A binder at this site had to cover a largely helical surface of aromatic and aliphatic side chains while accommodating the charged residues, mostly acidic, scattered among them. The target was a Streptococcus protein containing an FKBP-type peptidyl-prolyl cis-trans isomerase N-terminal domain, and the binder was a nanobody. Every structure and outcome here reflects how a structure prediction model saw the interface, and none was measured in a lab.

Target sequence: MEEQRTIEAIQADEGQAYAQLDRLQEDSRLLAGRLVSFQSEYEDGVSTIKILEQESNEPDLASFYQGLAAEMERTNHAFEEEVGELQAQYKKEMMETEARIDRLHREKQNYYSQSRVTEEKVKEKPNG

Starting nanobody: ELQLVESGGGLVQAGGSLTVSCAASGFTVSSNSMGWSRQAPGKERELVAAIMPGGLTAYADTVKGRFTISRDNAKNTLYLQMNSLKPEDTAMYYCAAFIIFAVLDVPDFIWYWGQGTQVTVSG

Here is the predicted structure of the unmutated complex.
């Protein structure tokens, strides 16, 4: 036995699903922008550290600057991995939300098909 | 809020000793690369001592053997022990931190500097 939903309930779920898809798309885009901004700061910082290293006549300080650059690289890699994992999660959730929208669209079409059949039956029996 | 507060500067005679301290808040000194820079009037700021999270230290040749950088993780404080001080060590001494924010909602590689503490070596 299938449960019958009102058109208002279907439309509410559809609105929620579209809103969620919009939010996921926006969050994914902001995250990608975050990565680009972070990578730009990383490149600027590494360039600065390499200049300080090359200008240093102090072997201990040059080694320290090399260590900073290595730490920045490890942090950049860790950040890229975290962003990549979260982007994959957003992609998965967007696909699931799109599938839910497709199911809601089919449910709505079935509802309107039932309503159209009912309207046709009423029009076929005018005055009655 | 991130904060670095230096203290312990003062006037000392040549050949003397002095320890300057840097109290950190908002981050952990043991988890970040830290150092001491100094700037004498009319000169560029120079890094004189540094310490990495793993404990590796580095010193400028001009202070090697005389200065020791250390930290107290329980007090979240960085130190610079300065021995055999010379008039050319006279400078404003700044605590510095290289802080890496590795969370998605905080974006930066940040150098932080304290307000500095004056060390004056007479004689």
């Amino acid at each position: 036995m299938e449960e019958q939903r009102t058109i208002e309930a279907i439309q509410a779920d559809e609105g929620q699903a579209y809103a969620q898809l919009d939010r996921l798309q926006e969050d994914s885009r902001l995250l990608a922008g975050r990565l680009v901004s972070f990578q730009s700061e990383y490149e600027d910082g590494v360039s600065t550290i390499k200049i300080l290293e090359q200008e240093s006549n102090e072997p201990d300080l040059a080694s320290f600057y090399q260590g900073l650059a290595a730490e920045m690289e490890r942090t950049n890699h860790a950040f890229e991995e975290e962003v990549g994992e979260l982007q994959a999660q957003y992609k998965k959730e967007m696909m699931e939300t799109e599938a839910r929208i497709d199911r809601l669209h089919r449910e709505k079409q079935n509802y309107y098909s039932q309503s159209r059949v009912t309207e046709e039956k009423v029009k076929e029996k005018p005055n009655g | 809020e991130l904060q670095l507060v230096e203290s312990g500067g003062g006037l000392v005679q040549a050949g003397g000793s002095l320890t300057v301290s840097c109290a950190a808040s908002g981050f952990t000194v043991s988890s970040n690369s830290m150092g001491w820079s100094r700037q004498a009037p009319g000169k560029e700021r120079e890094l004189v001592a540094a310490i990495m999270p793993g404990g590796l230290t580095a010193y400028a040749d001009t202070v090697k053997g005389r200065f020791t950088i250390s930290r107290d993780n329980a007090k979240n404080t960085l130190y610079l022990q300065m021995n055999s001080l010379k008039p050319e060590d006279t400078a404003m001494y700044y605590c510095a931190a290289f802080i890496i924010f590795a969370v998605l909602d905080v974006p930066d590689f940040i150098w932080y500097w304290g307000q500095g503490t004056q060390v004056t070596v007479s004689g």

Numbering is sequential along each chain and follows no antibody scheme. Initially, the binder's Ser33, Leu47, Ala50 and Met52 gathered around target Phe64, while CDR3 covered a patch including target Phe38, Leu68 and Met72. Each trial was made from, and compared with, the best design so far, called the template.

## Trial 1: Ser33Met + Leu104Tyr

Ser33 in CDR1 rested against target Phe64, and Leu104 in CDR3 grazed target Arg34. With both enlarged, predicted affinity fell. The variant could not be placed reliably. Methionine may have crowded Phe64, but neither mutation was tested alone.

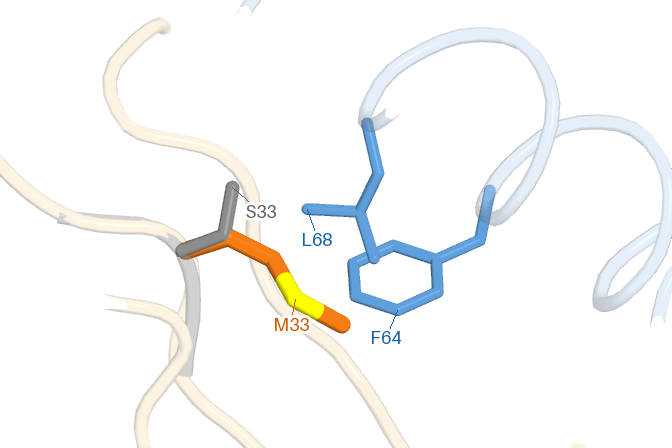
Ser33Met laid onto the template's pose near target Phe64 and Leu68, with the old side chain gray, the new one orange and target residues blue. Each close-up shows one of several predicted models, with close polar atoms joined by dashes; the text follows the consensus of the predictions, so the two can differ.

## Trial 2: Phe109Tyr

Phe109 in CDR3 lay against target Phe38, Tyr42, Met72 and Thr75. Adding a hydroxyl was predicted to be tolerated, and the template was kept. The tyrosine held no consistent contact with the target, so the contacts did not explain this tolerance.

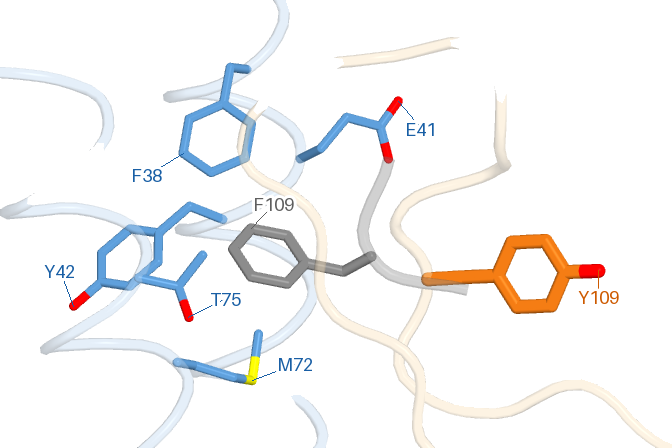
Phe109Tyr with target Phe38, Tyr42, Met72 and Thr75.

## Trial 3: Ala58Leu + Phe109Gly

Ala58 in CDR2 touched target Asp60, while Phe109 sat in its largely hydrophobic patch. The double mutant was predicted to bind worse. No dependable pose emerged; losing the ring, pushing leucine against an acid, or both could have been responsible.

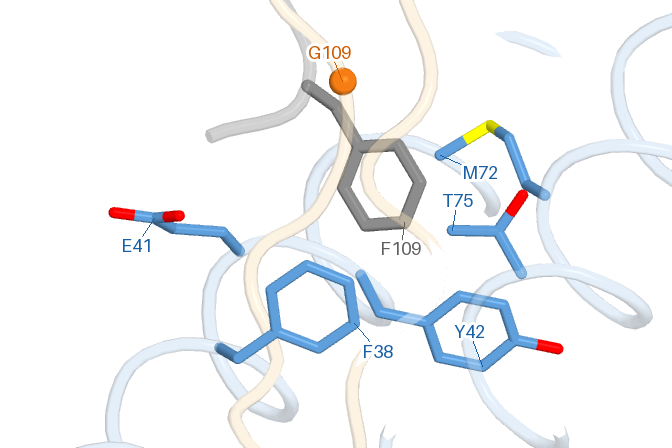
Phe109Gly on the template's pose, near target Phe38, Tyr42 and Met72.

## Trial 4: Ser33Thr + Phe98Leu

Ser33 adjoined target Phe64, and Phe98 in CDR3 covered target Leu68 and Met72. Together these mutations were expected to hurt. The binder's placement became uncertain, perhaps because threonine's extra methyl fitted poorly or leucine covered less surface than the ring.

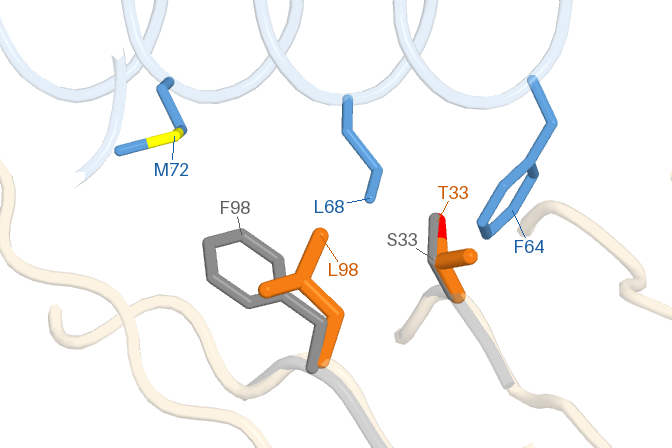
Ser33Thr + Phe98Leu on the template's pose, with target Phe64, Leu68 and Met72.

## Trial 5: Leu104Trp + Pro107Gln

Both CDR3 residues brushed target Arg34, and Pro107 also skimmed target Phe38. Predicted affinity held about level, so neither mutation was adopted. Trp104 reached target Leu31, Arg34, Phe79 and Val83, with a backbone hydrogen bond to Arg34, while Gln107 made only glancing contacts. A broader footprint brought no evident advantage.

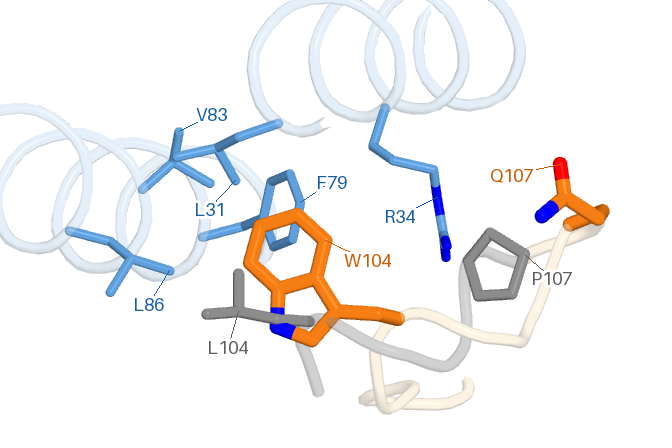
Leu104Trp + Pro107Gln with target Leu31, Arg34, Phe79 and Val83.

## Trial 6: Val103Ser + Ile110Arg

Neither of these hydrophobic CDR3 residues had a lasting contact with the target. Predicted affinity rose when they were replaced, and the variant became the template. Arg110 formed a salt bridge with target Glu41, and Ser103 lightly touched target Phe79. Elsewhere, binder Asp105 paired with target Arg34, binder Asp108 no longer sat near the like charge of Glu41, and Phe98 and Ile110 gained contacts with target Ile49 and Met72, respectively. Better charge matching was a plausible cause, although the two mutations were never separated.

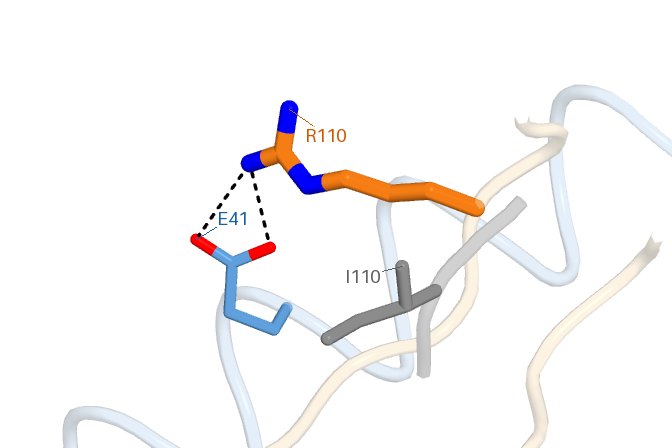
Ile110Arg with target Glu41.

## Trial 7: Ala50Lys + Leu104Pro

In the new template, Ala50 in CDR2 met target Phe64 and Leu104 leaned on target Phe79. This pair was predicted to be damaging. The binder took a different pose, with Lys50 grazing target Asn76 and Glu80 and Pro104 lacking a stable partner. A long, charged side chain may not have suited Phe64, or proline may have distorted the loop.

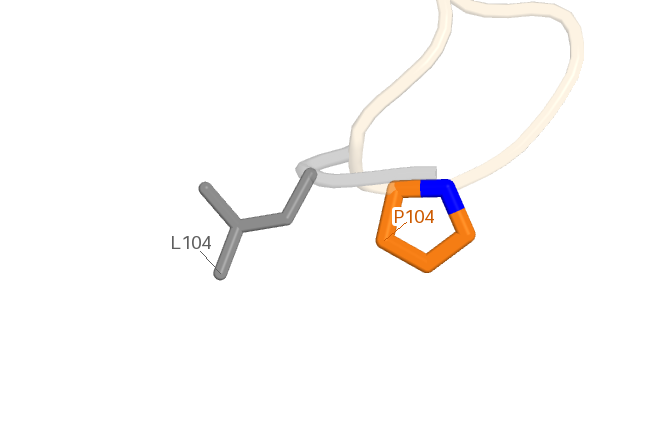
Leu104Pro, with the template laid onto the variant's pose and no target residue close enough to draw.

## Trial 8: Ala58His + Phe98His

Ala58 bordered target Asp60, and Phe98 now spanned target Ile49, Leu68 and Met72. Predicted affinity decreased sharply with histidine at both positions. No trustworthy pose remained. A polar ring was probably a poor match for that nonpolar patch, though added bulk at position 58 may also have mattered.

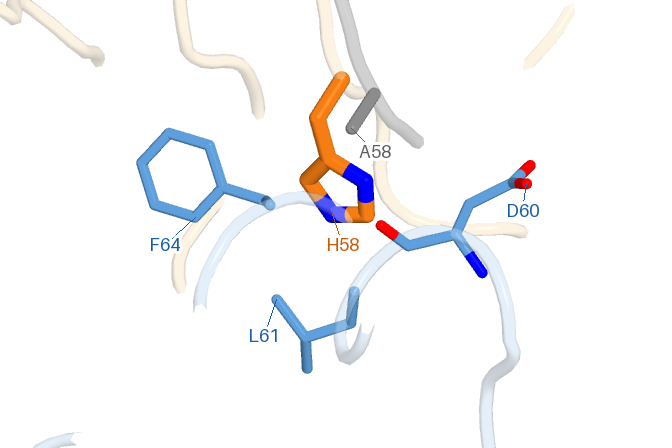
Ala58His with target Asp60, Leu61 and Phe64.

## Trial 9: Leu104Asp

An acid replaced the leucine lying on target Phe79. There was little change in predicted affinity, and the template stood. Asp104 found no steady partner and binder Asp105 lost its salt bridge, but Phe101 and Trp111 picked up target Thr75 and Ile49, respectively, possibly in compensation.

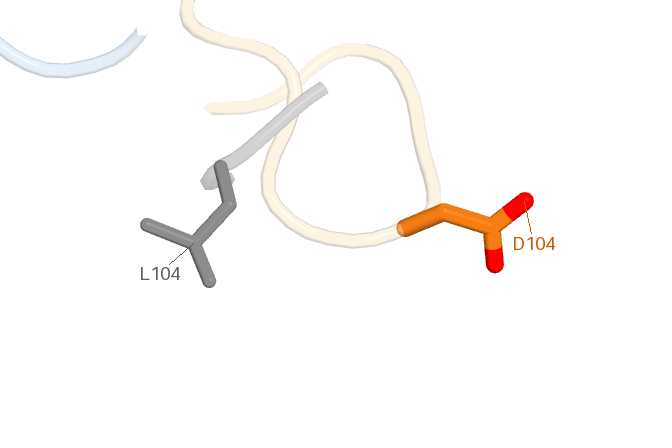
Leu104Asp, with the template laid onto the variant's pose and no target residue in drawing range.

## Trial 10: Phe101Arg

Phe101 in CDR3 made only faint contact with target Phe38. With arginine there, predicted affinity increased greatly, and this variant was carried forward as the template. Arg101 touched Phe38 just as faintly. Binder Leu104 and Trp111 gained packing against target Arg34 and Ile49, respectively, while binder Arg110 lost its salt bridge. These shifts did not account for so large a gain. Arginine may have suited an exposed position near an acidic target, or favored a better loop shape.

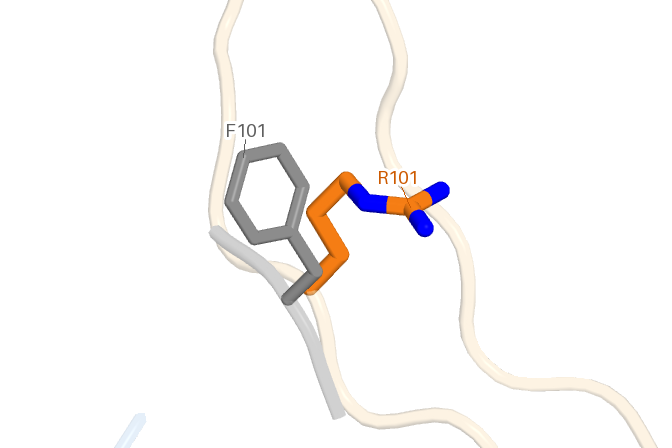
Phe101Arg, with no target residue near enough to show.

## Trial 11: Tyr59Phe

Tyr59 in CDR2 made a backbone hydrogen bond to target Asp60. Removing its hydroxyl was expected neither to help nor to hurt, and tyrosine was retained. Phe59 kept the bond, which presumably had no need of the hydroxyl.

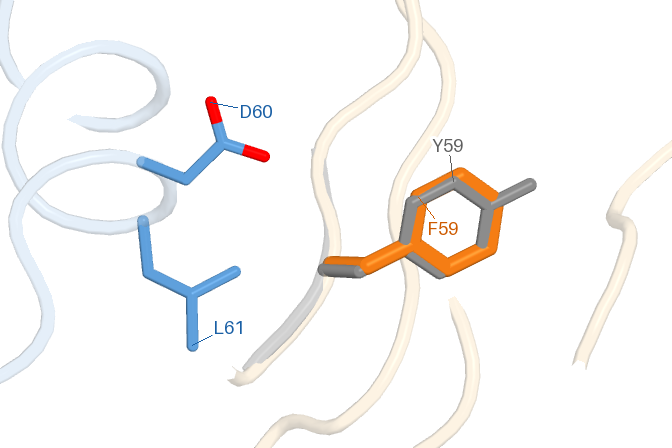
Tyr59Phe with target Asp60 and Leu61.

## Trial 12: Phe98Tyr + Pro107Val

Phe98 contacted target Ile49, Leu68 and Met72, and Pro107 by now rested on target Phe38 and Glu41. The variant was predicted to bind worse. Both new residues kept those partners, but binder Leu104 lost target Leu31 and binder Asp105 lost its bridge to target Arg34. The loop may have needed proline's rigidity, or the hydroxyl may have been costly to bury.

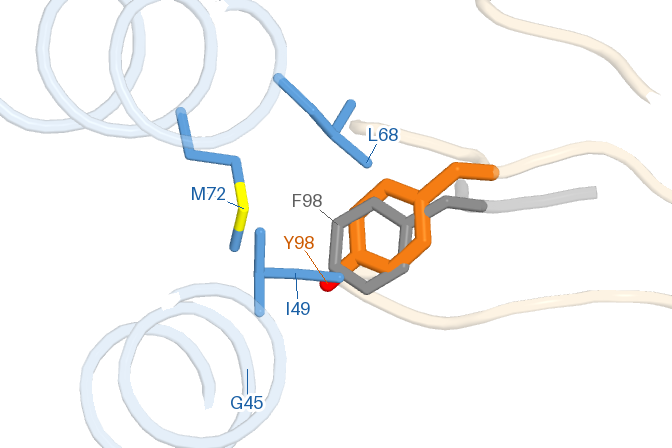
Phe98Tyr with target Gly45, Ile49, Leu68 and Met72.

## Trial 13: Ile51Met

Ile51 in CDR2 scarcely reached target Phe64. Methionine left predicted affinity about the same and was not kept. Its contact was equally marginal, suggesting that this side chain contributed little to the interface.

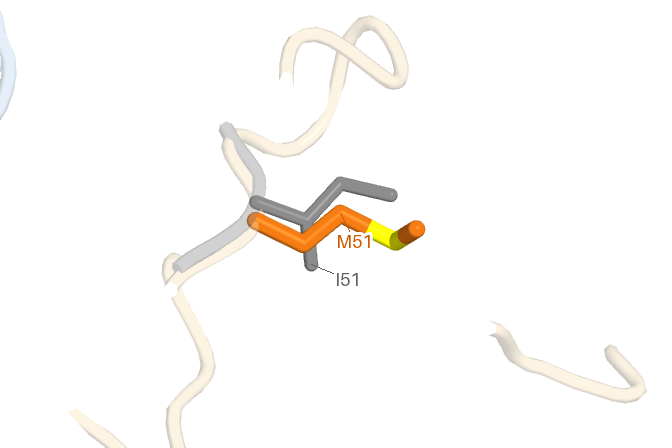
Ile51Met, with no target residue close enough to draw.

## Trial 14: Pro107Trp

Here the proline against target Phe38 and Glu41 was replaced on its own. Predicted affinity fell. Trp107 added target Arg34 and Ser37, and some contacts appeared elsewhere, including a backbone hydrogen bond between binder Leu104 and Arg34. However, Leu104 stopped packing against target Leu31 and Arg34, and binder Asp105 lost its salt bridge. As in trial 12, replacing proline seemed to unsettle its neighbors.

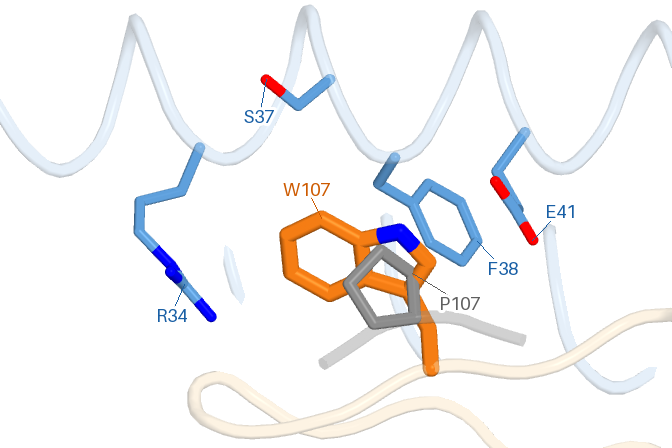
Pro107Trp with target Arg34, Ser37, Phe38 and Glu41.

## Trial 15: Phe98Ser + Phe109Tyr

Both rings touched target Met72, with Phe98 also on target Ile49 and Leu68, and Phe109 on target Phe38, Glu41 and Tyr42. The combination was predicted to be severely damaging. It gave no reliable pose. Because Phe109Tyr alone had been tolerated, albeit in an earlier template, Phe98Ser was the likelier cause.

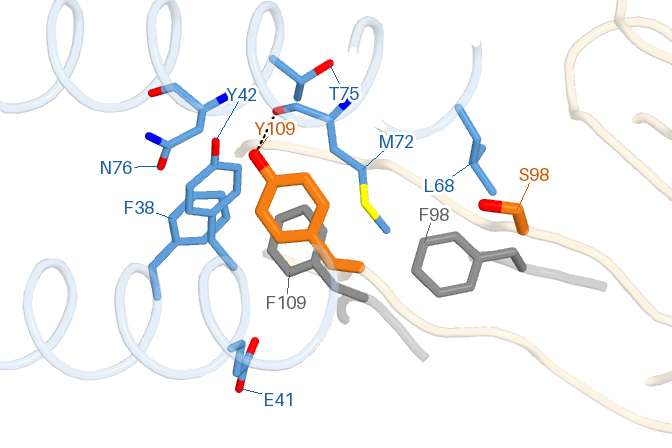
Phe98Ser + Phe109Tyr with target Phe38, Tyr42, Leu68 and Met72.

## Trial 16: Phe109Thr

A small polar side chain replaced the ring set among target Phe38, Glu41, Tyr42 and Met72. Predicted affinity decreased steeply. Thr109 kept Phe38 and hydrogen-bonded to the backbone of Glu41, but no longer reached Tyr42 or Met72. The new bond apparently could not repay the lost aromatic surface.

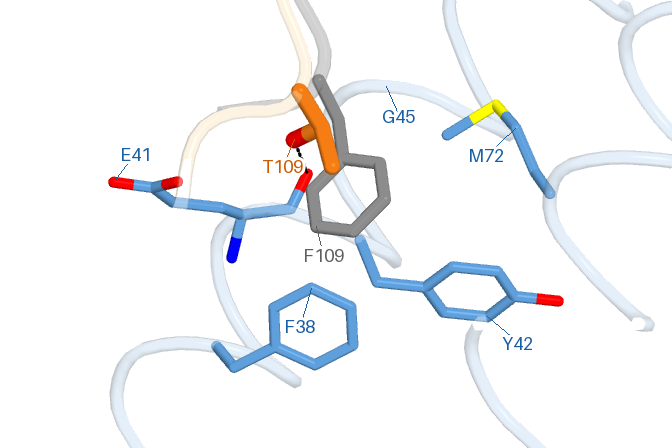
Phe109Thr with target Phe38, Glu41, Tyr42 and Met72.

## The best design and what the target wants

The best design came from trial 10. It carried Phe101Arg + Val103Ser + Ile110Arg and was predicted to bind far better than the start, in a confidently modelled pose.

Final nanobody: ELQLVESGGGLVQAGGSLTVSCAASGFTVSSNSMGWSRQAPGKERELVAAIMPGGLTAYADTVKGRFTISRDNAKNTLYLQMNSLKPEDTAMYYCAAFIIRASLDVPDFRWYWGQGTQVTVSG

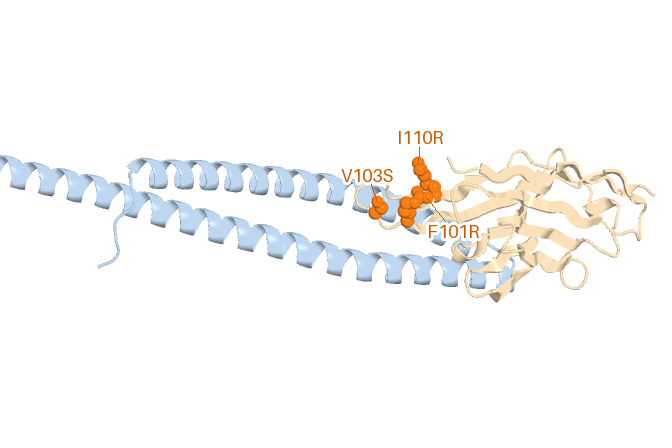
The final complex, with the target pale blue, the binder pale orange and side chains that differ from the start as orange spheres.

The predictions favored a hydrophobic CDR3 core: phenylalanine at binder position 98 over target Ile49, Leu68 and Met72, and an aromatic ring at 109, supported by Ile100 and Trp111. They also favored Pro107, which may have positioned Leu104 and Asp105 against target Arg34. Where CDR3 touched the target only loosely, they preferred arginine at 101 and, as a pair, serine at 103 with arginine at 110. Binder positions 51, 59 and 104 tolerated some variation.

Small residues appeared preferable at binder positions 33 and 50, beside target Phe64, and at 58, beside target Asp60, although this evidence, like that for position 98, came only from paired mutations. The predictions argued against enlarging those small residues, giving up the aromatic rings at 98 and 109, or trading the proline for a bulkier residue merely to add contacts.